The target was the protein-export chaperone SecB from Enterococcus.

Target sequence: MDTAPIYFQGYKINSIKYETSDTDVELTEDYKPEIEFGIDEKFEKGTVKITSVMNTANRQITITVSGVFKINKNYTDDKKEILNFLGLNGSAILLPYVRAIVSMLTTLDSNQAIVLPTINVMDLLNQE

Starting minibinder sequence: EKKYTVDSVSFREDKDGNDVLRVRATDEDGNKKVEDVDLDDIDFDDDDDDWDEQYVPIESKNAKVVAYKSGKGAFGVKIIFN

Backbone model:
């Protein structure tokens, strides 16, 4: 018997944009993530998509990663519960991949990996 | 002038039995606010690839919350952190 509300089916990198400039004029260490999650109309598939834009020194990195999840209707068939689980558990599963990818990218041409800041998504979704 | 801090985003059932996206927030004085967006009131446009989006009407410091539907059948929420 299944004991989880969602099952991670994999992720894909939708896009990576990694730009460097000849000057330091425009870049700040801003982290402005966007997290999106939703279900199909049949409540069978969930998607979480994370877009991160980071500016540091002379680098701008934009990455979009999406994860696909199978909804376990034996656990719950309540739309609002499924969305709560997808937002919370789905983000928790996908965020480490995004962090790992950014860390790897930023070490390719420097000694300093950029570690994405902690964001309050899981704090927001955990509090009732 | 007063701004809120978003404390939580969840999917709940309101007192009338409607499924809602619920945002809880606290202002600078500690006053609480609850804003609900009824999930059934977000339009489905069956011949439209455009998004129907509703910003949750909270002036906030830390996050914007958007409920949406797409013409491809996605139904969900977007959280944009500051």
């Amino acid at each position: 018997m299944d004991t989880a509300p969602i099952y991670f089916q994999g992720y894909k990198i939708n896009s990576i944009k990694y730009e460097t400039s000849d000057t330091d004029v425009e870049l700040t260490e801003d982290y402005k993530p966007e997290i999106e999650f939703g279900i199909d109309e049949k409540f069978e598939k969930g998607t979480v998509k994370i877009t991160s834009v980071m500016n540091t020194a002379n680098r701008q990195i934009t990455i979009t990663v999406s994860g696909v999840f199978k909804i376990n209707k034996n656990y719950t068939d309540d739309k609002k519960e499924i969305l709560n689980f997808l937002g919370l558990n789905g983000s928790a599963i996908l965020l480490p991949y995004v962090r790992a990818i950014v860390s790897m990218l930023t070490t390719l041409d420097s000694n300093q990996a950029i570690v994405l800041p902690t964001i309050n998504v899981m704090d927001l979704l955990n509090q009732e | 002038e007063k701004k809120y801090t978003v404390d939580s985003v969840s999917f709940r059932e309101d007192k009338d039995g409607n499924d809602v996206l619920r945002v809880r927030a606290t202002d600078e004085d500690g006053n609480k606010k609850v804003e609900d967006v009824d999930l059934d009131d977000i339009d489905f446009d069956d011949d439209d690839d455009d998004w129907d989006e509703q910003y949750v009407p909270i002036e906030s410091k830390n996050a914007k919350v958007v409920a949406y539907k797409s013409g491809k059948g996605a139904f969900g929420v977007k959280i944009i952190f500051n």

All structures and binding outcomes described here were computed, and none was measured.

## Mutant 1: V9S, F11Y and F81M

In terms of predicted binding, V9S with F11Y and F81M was a large step backward from the starting design. The binder's V9 had rested against target L125, F11 against F37, K80, L83 and N84, and F81 against P33, N120, V121 and L124. The mutant could not be placed reliably on the target. Added hydroxyl groups may have suited these partly hydrophobic surfaces poorly, but no mutation could be singled out.

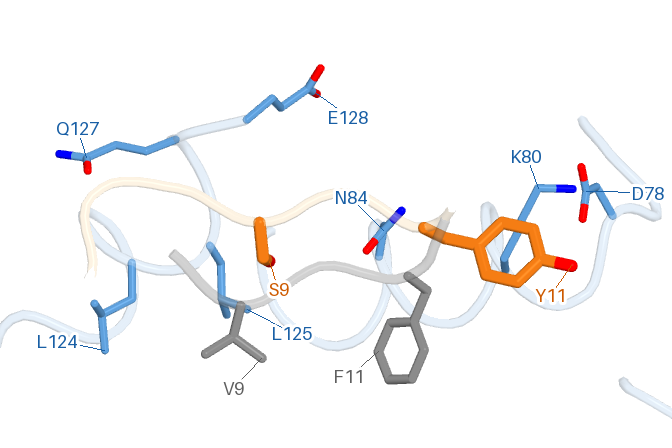
F11Y and V9S overlaid on the earlier pose near target K80, N84, L124 and L125, with old side chains gray, new ones orange and target residues blue. Dashes in these pictures mark polar contacts in a single prediction; the description keeps to bonds found in a majority of the models.

## Mutant 2: R12T, I79G and F81W

The model's verdict on R12T, I79G and F81W was severely impaired binding relative to the start. The binder's R12 had formed a salt bridge with target E128, while its I79 and F81 made backbone hydrogen bonds to I35 and P33. No dependable complex emerged. Threonine lacks arginine's charge, glycine tends to loosen a strand, and tryptophan needs more room, so any of them could have contributed.

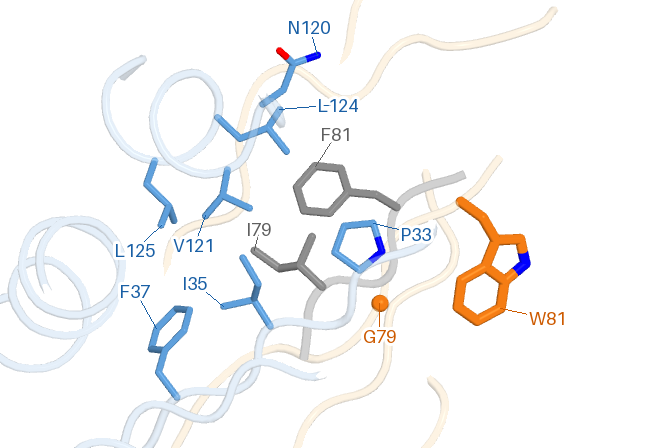
F81W and I79G overlaid on the earlier pose near target P33, I35, V121 and L124.

## Mutant 3: R12W, D40F and I79M

Predicted binding strength for the R12W, D40F and I79M mutant seemed far lower than for the starting design, and its position on the target was uncertain. It gave up the charge that paired with target E128 and replaced the binder's strand-favoring I79 with a flexible side chain. Binder D40 had only grazed target K79. The individual effects were not separable.

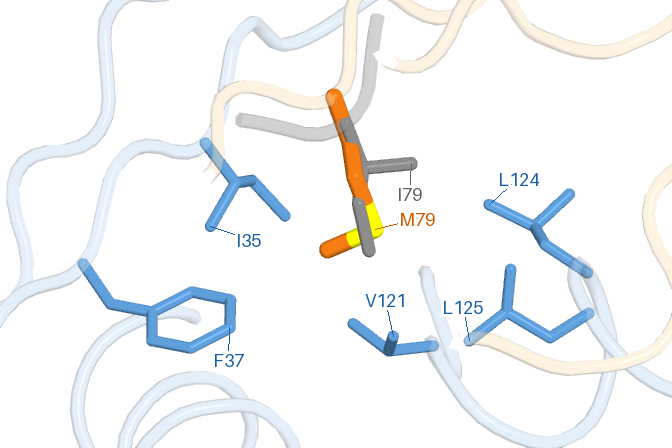
I79M near target I35, F37, V121, L124 and L125.

## Mutant 4: V77A and F81A

Taken together, V77A and F81A appeared to favor binding strongly in the prediction, and both were carried forward. The binder's A77 kept valine's backbone hydrogen bond and packing with target F37. A81 kept the backbone bond to P33 and lay against K32 and P33, giving up the ring's contacts with N120, V121 and L124.

Elsewhere, binder Y68 gained a hydrogen bond to the target's F37 backbone and binder I79 reached L125, while R12 stopped packing on E128. The smaller side chains may have let the binder's sixth strand settle more snugly along the target's strand.

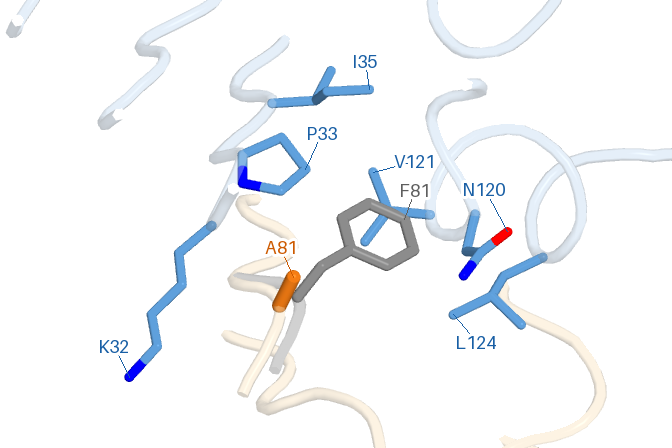
F81A near target K32, P33, N120, V121 and L124.

## Mutant 5: Q54G and A74W

The Q54G and A74W mutant's predicted affinity sank far below that of the best design so far, with no credible binding arrangement. The binder's Q54 had made no lasting target contact, whereas A74 sat against target D40. Tryptophan might have crowded that spot, or glycine might have weakened the binder's own fourth strand.

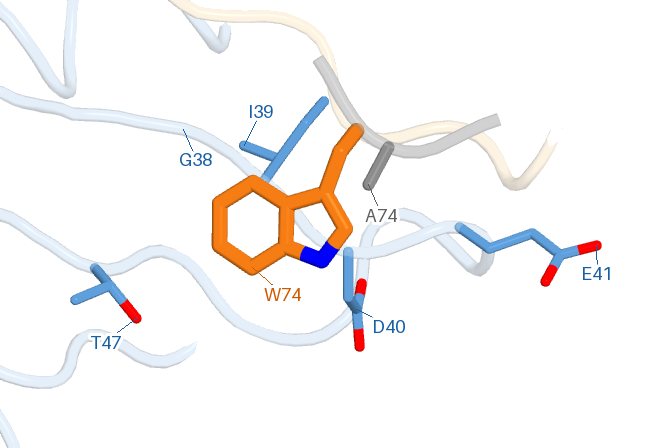
A74W near target G38, I39, D40 and E41.

## Mutant 6: V9E

For V9E, computed target binding was greatly diminished, and the binder's placement became unreliable. Its V9 had made a backbone hydrogen bond to target L124. Glutamate has the same backbone groups, so the likely problem was a charge beside the target's leucines, or the loss of valine's preference for strands.

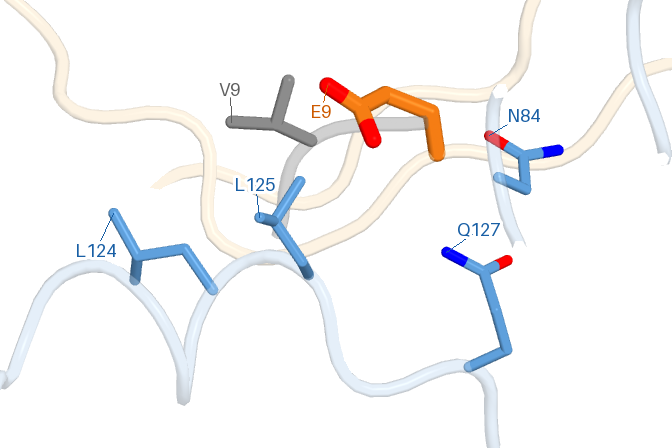
V9E overlaid on the earlier pose near target N84, L124, L125 and Q127.

## Mutant 7: V6I, F75L and K78R

In terms of predicted binding, V6I with F75L and K78R improved on the best design so far, and all three were retained. The binder's I6 touched target L124 as valine had. L75 kept the backbone bond to I39 and the packing against L83, but shed the ring's side-chain contacts with target I39 and K79. Lysine at binder position 78 had formed a salt bridge with E34, whereas arginine paired with both E34 and E36. Its broad charged group plausibly suited these neighboring glutamates, although its share of the gain was not isolated.

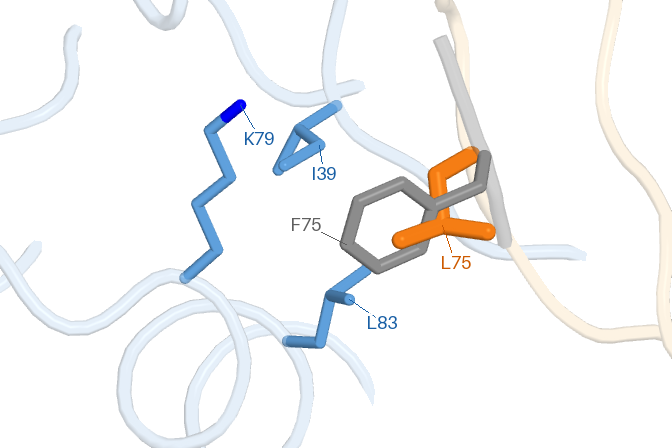
F75L near target I39, K79 and L83.

## Mutant 8: A74H and R78Q

Modelling of A74H with R78Q indicated weaker binding than for the best design so far. The binder's H74 still lay against target D40. Q78 stayed beside E34 and E36 and hydrogen-bonded to E34, but the salt bridges were gone. Binder F11 and E13 picked up packing contacts, while I6 and K72 lost theirs. The missing positive charge was a plausible cause, though histidine could also have mattered.

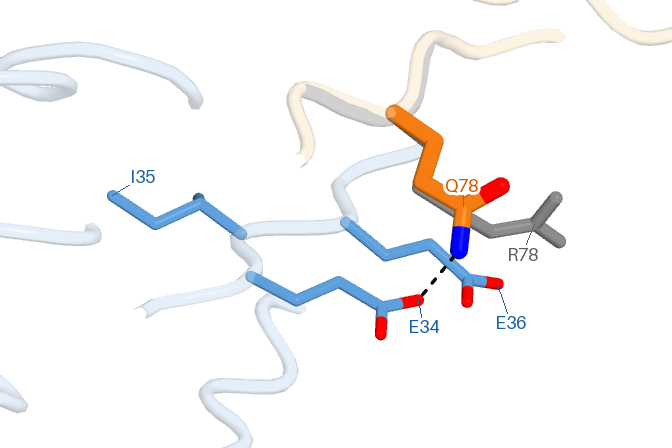
R78Q near target E34, I35 and E36.

## Mutant 9: D7S, N62D and N82M

Computed binding strength for D7S, N62D and N82M seemed about level with the best design so far, and they were not kept. All lay at the fringe of the interface. Binder position 7 brushed target L124 before and after, with serine also brushing Q127. Position 62 lost a faint contact with L124, and position 82 kept one with K32. Such marginal contacts probably contributed little.

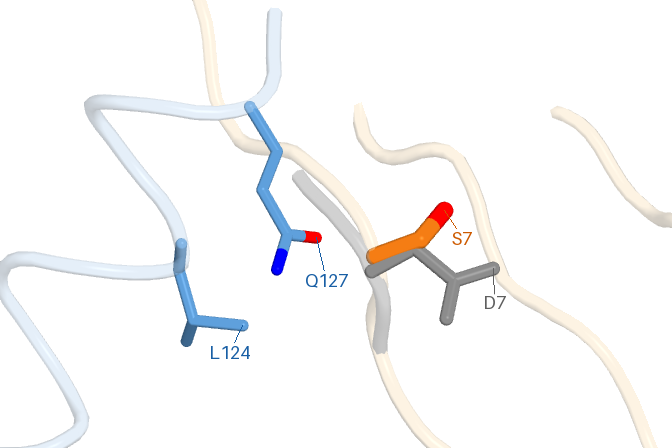
D7S near target L124 and Q127.

## Mutant 10: V9I and L75F

As a pair, V9I and L75F appeared to disfavor binding in the model. The binder's I9 added packing against target L124, and F75 recovered contacts with target I39 and K79. Both kept their backbone hydrogen bonds. These contacts did not explain the decline, but they showed that touching more of the target need not improve a design.

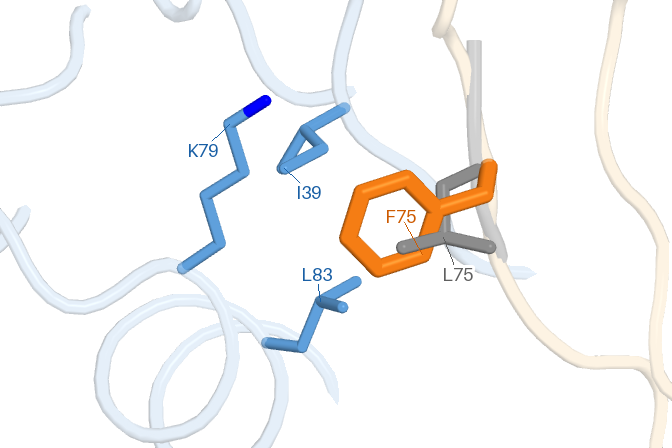
L75F near target I39, K79 and L83.

## Mutant 11: E13Q and L75H

With E13Q and L75H, expected affinity fell far below that of the best design so far, and the complex was left unresolved. The binder's E13 had only skimmed target K80, while L75 had packed against L83. A polar histidine beside that leucine was a reasonable suspect, though removing a negative charge near K80 may also have hurt.

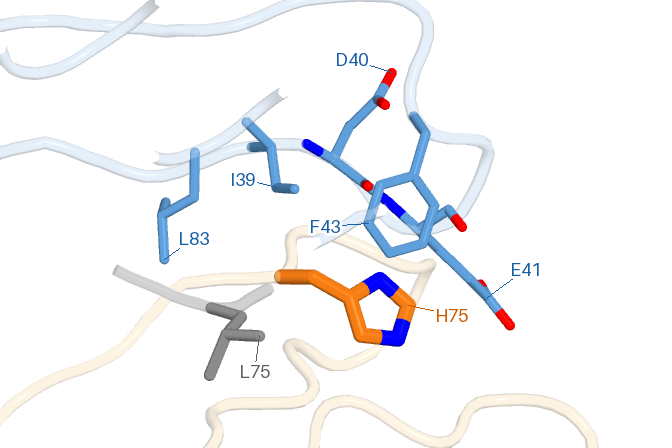
L75H near target I39, D40, F43 and L83.

## Mutant 12: I6N and F11Y

For I6N with F11Y, predicted target binding was sharply reduced, and no trustworthy placement was found. The binder's I6 had contacted target L124, and its F11 had nestled among F37, K80 and L83. Both mutations brought polar groups to largely nonpolar contacts. F11Y had also featured in mutant 1, but again it was not tested alone.

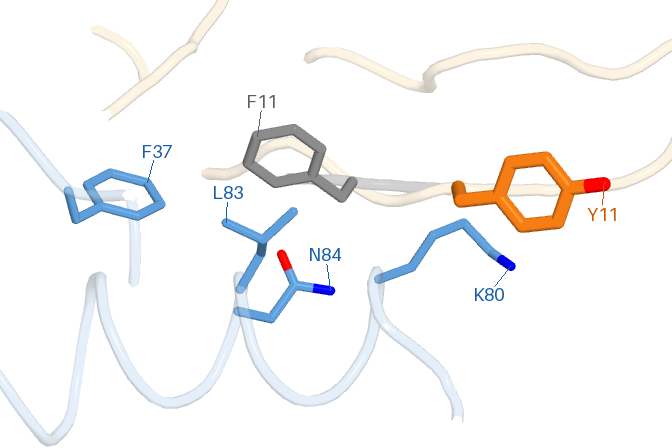
F11Y overlaid on the earlier pose near target F37, K80, L83 and N84.

## Mutant 13: F11W, G73S and I80L

In terms of modelled binding, F11W with G73S and I80L was a major setback from the best design so far, leaving the binder's position in doubt. Its G73 had lightly touched target D40 and E41, and its I80 had packed on E34. Like tyrosine, tryptophan may have been too large or polar for the space F11 filled, although the accompanying mutations clouded that inference.

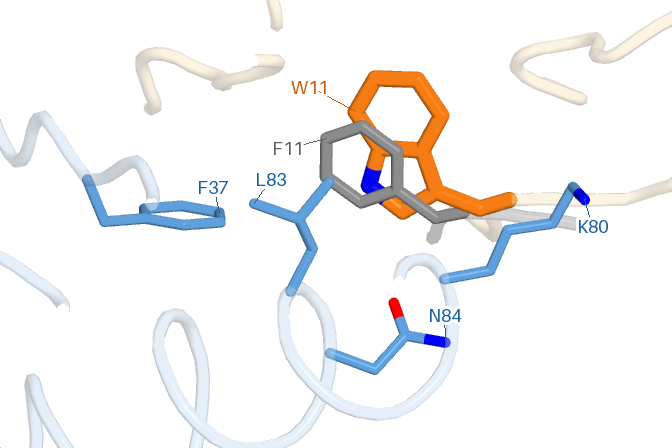
F11W near target F37, K80, L83 and N84.

## Mutant 14: S10N

The model's result for S10N was essentially unaltered binding, and serine was kept. The binder's S10 had scarcely touched target N84. Asparagine hydrogen-bonded to the backbone of L125 and N126, while binder I6 lost contact with L124. Hydrogen bonds near the end of the target chain may have gained little over bonds to water.

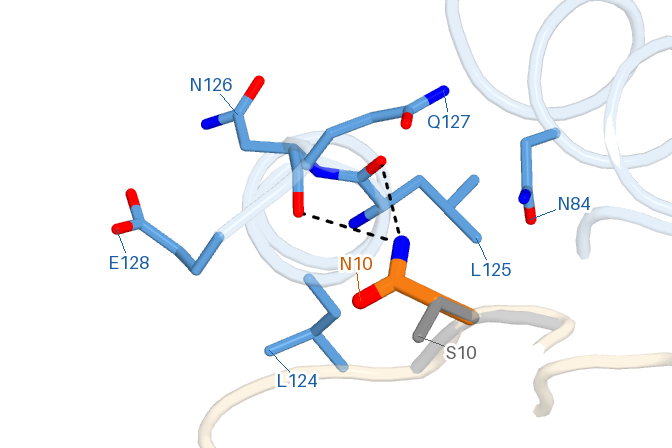
S10N near target N84, L124, L125 and N126.

## Mutant 15: Y68I

Predicted binding strength for Y68I seemed much lower than for the best design so far, with no well-defined complex. The binder's Y68 had packed against target E36 and hydrogen-bonded to both E36 and the F37 backbone. Isoleucine could not supply those side-chain bonds and also branched closer to the backbone. This mutant alone could not show which difference mattered.

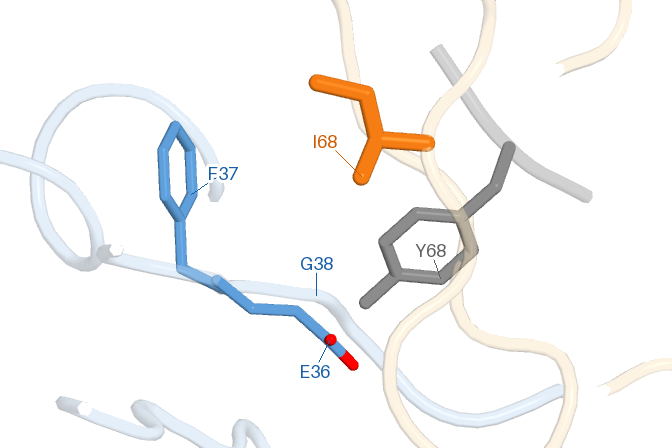
Y68I overlaid on the earlier pose near target E36, F37 and G38.

## Mutant 16: Y68L

Taken on its own, Y68L appeared to favor predicted binding, and it was carried forward. The binder's L68 still packed against target E36, without tyrosine's hydrogen bonds. Binder W51 now hydrogen-bonded to E36 and E13 packed on target K80, while L75 lost contact with L83.

Tyrosine's hydroxyl was therefore dispensable. Because leucine and isoleucine are isomers, their opposite outcomes pointed to shape: tyrosine and leucine both branch farther from the backbone, which may have fitted this site better.

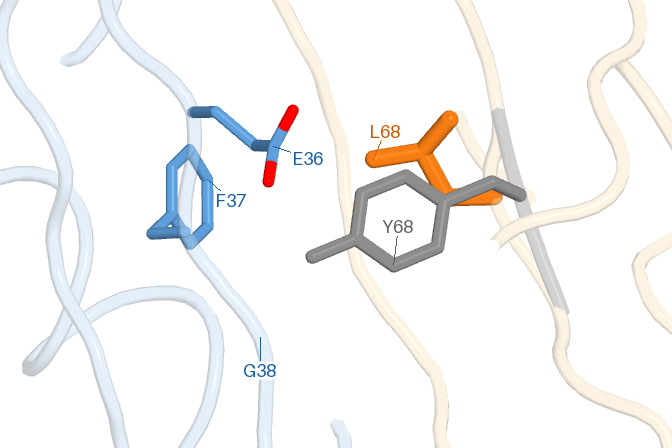
Y68L near target E36, F37 and G38.

## Mutant 17: V9A and A77M

The V9A and A77M mutant's computed affinity dropped far below that of the best design so far, and it found no convincing position. The binder's V9 had made a backbone bond to target L124, and A77 had sat against F37. Methionine may have overfilled a space that accepted valine and alanine, or A9 may have supported the first strand less well.

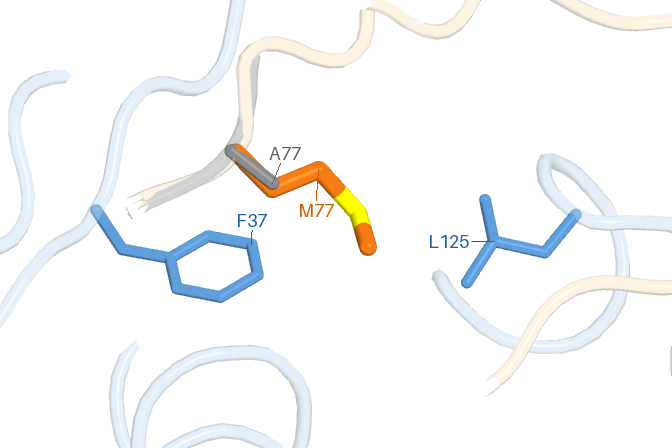
A77M near target F37 and L125.

## Mutant 18: L75I

For L75I, predicted target binding was preserved at about the same level, and leucine stayed. The binder's I75 kept the backbone bond to target I39 and added packing against target K79 and L83, with no evident benefit. Unlike position 68, this site accepted either isomer.

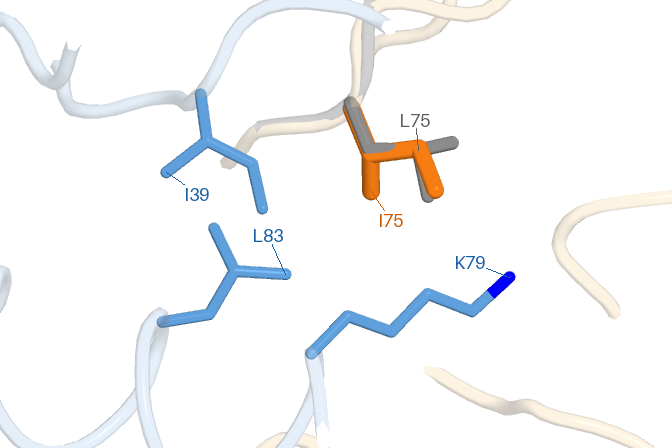
L75I near target I39, K79 and L83.

## What the predictions favored

The best design overall was mutant 16, which carried V6I, Y68L, F75L, V77A, K78R and F81A. It had a confidently modelled interface and was predicted to bind far better than the start.

Final sequence: EKKYTIDSVSFREDKDGNDVLRVRATDEDGNKKVEDVDLDDIDFDDDDDDWDEQYVPIESKNAKVVALKSGKGALGARIIAN

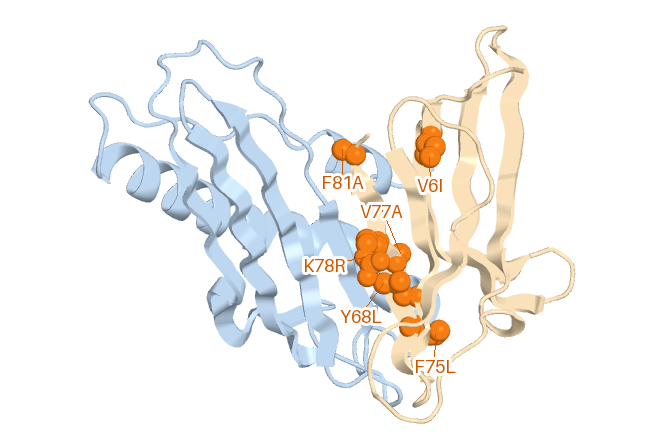
The final complex, with the target pale blue, the binder pale orange and side chains that differ from the start as orange spheres.

The predictions favored a binder that paired a strand with the target, through backbone hydrogen bonds from binder positions 75, 77, 79 and 81 to target I39, F37, I35 and P33. Along that strand, the preferred design had leucine or isoleucine at 75, alanines at 77 and 81, and isoleucine at 79 against target V121 and L125. Arginine at 78 complemented target E34 and E36, and leucine at 68 lay against E36.

On the binder's first strand, V9 bonded to the target's L124 backbone, and F11 packed among F37, K80 and L83. Every mutant that replaced either fared worse. Nearby, binder D19 and R24 formed salt bridges with target K80 and E128.

The clearest changes to avoid were glutamate at binder position 9 and isoleucine at 68. Evidence from combined mutations also argued, less firmly, against bulky side chains at 74, 77 and 81, polar ones at 6, 11 and 75, and loss of the positive charge at 78. Throughout, the predictions seemed to reward fit along the paired strands more than extra contact.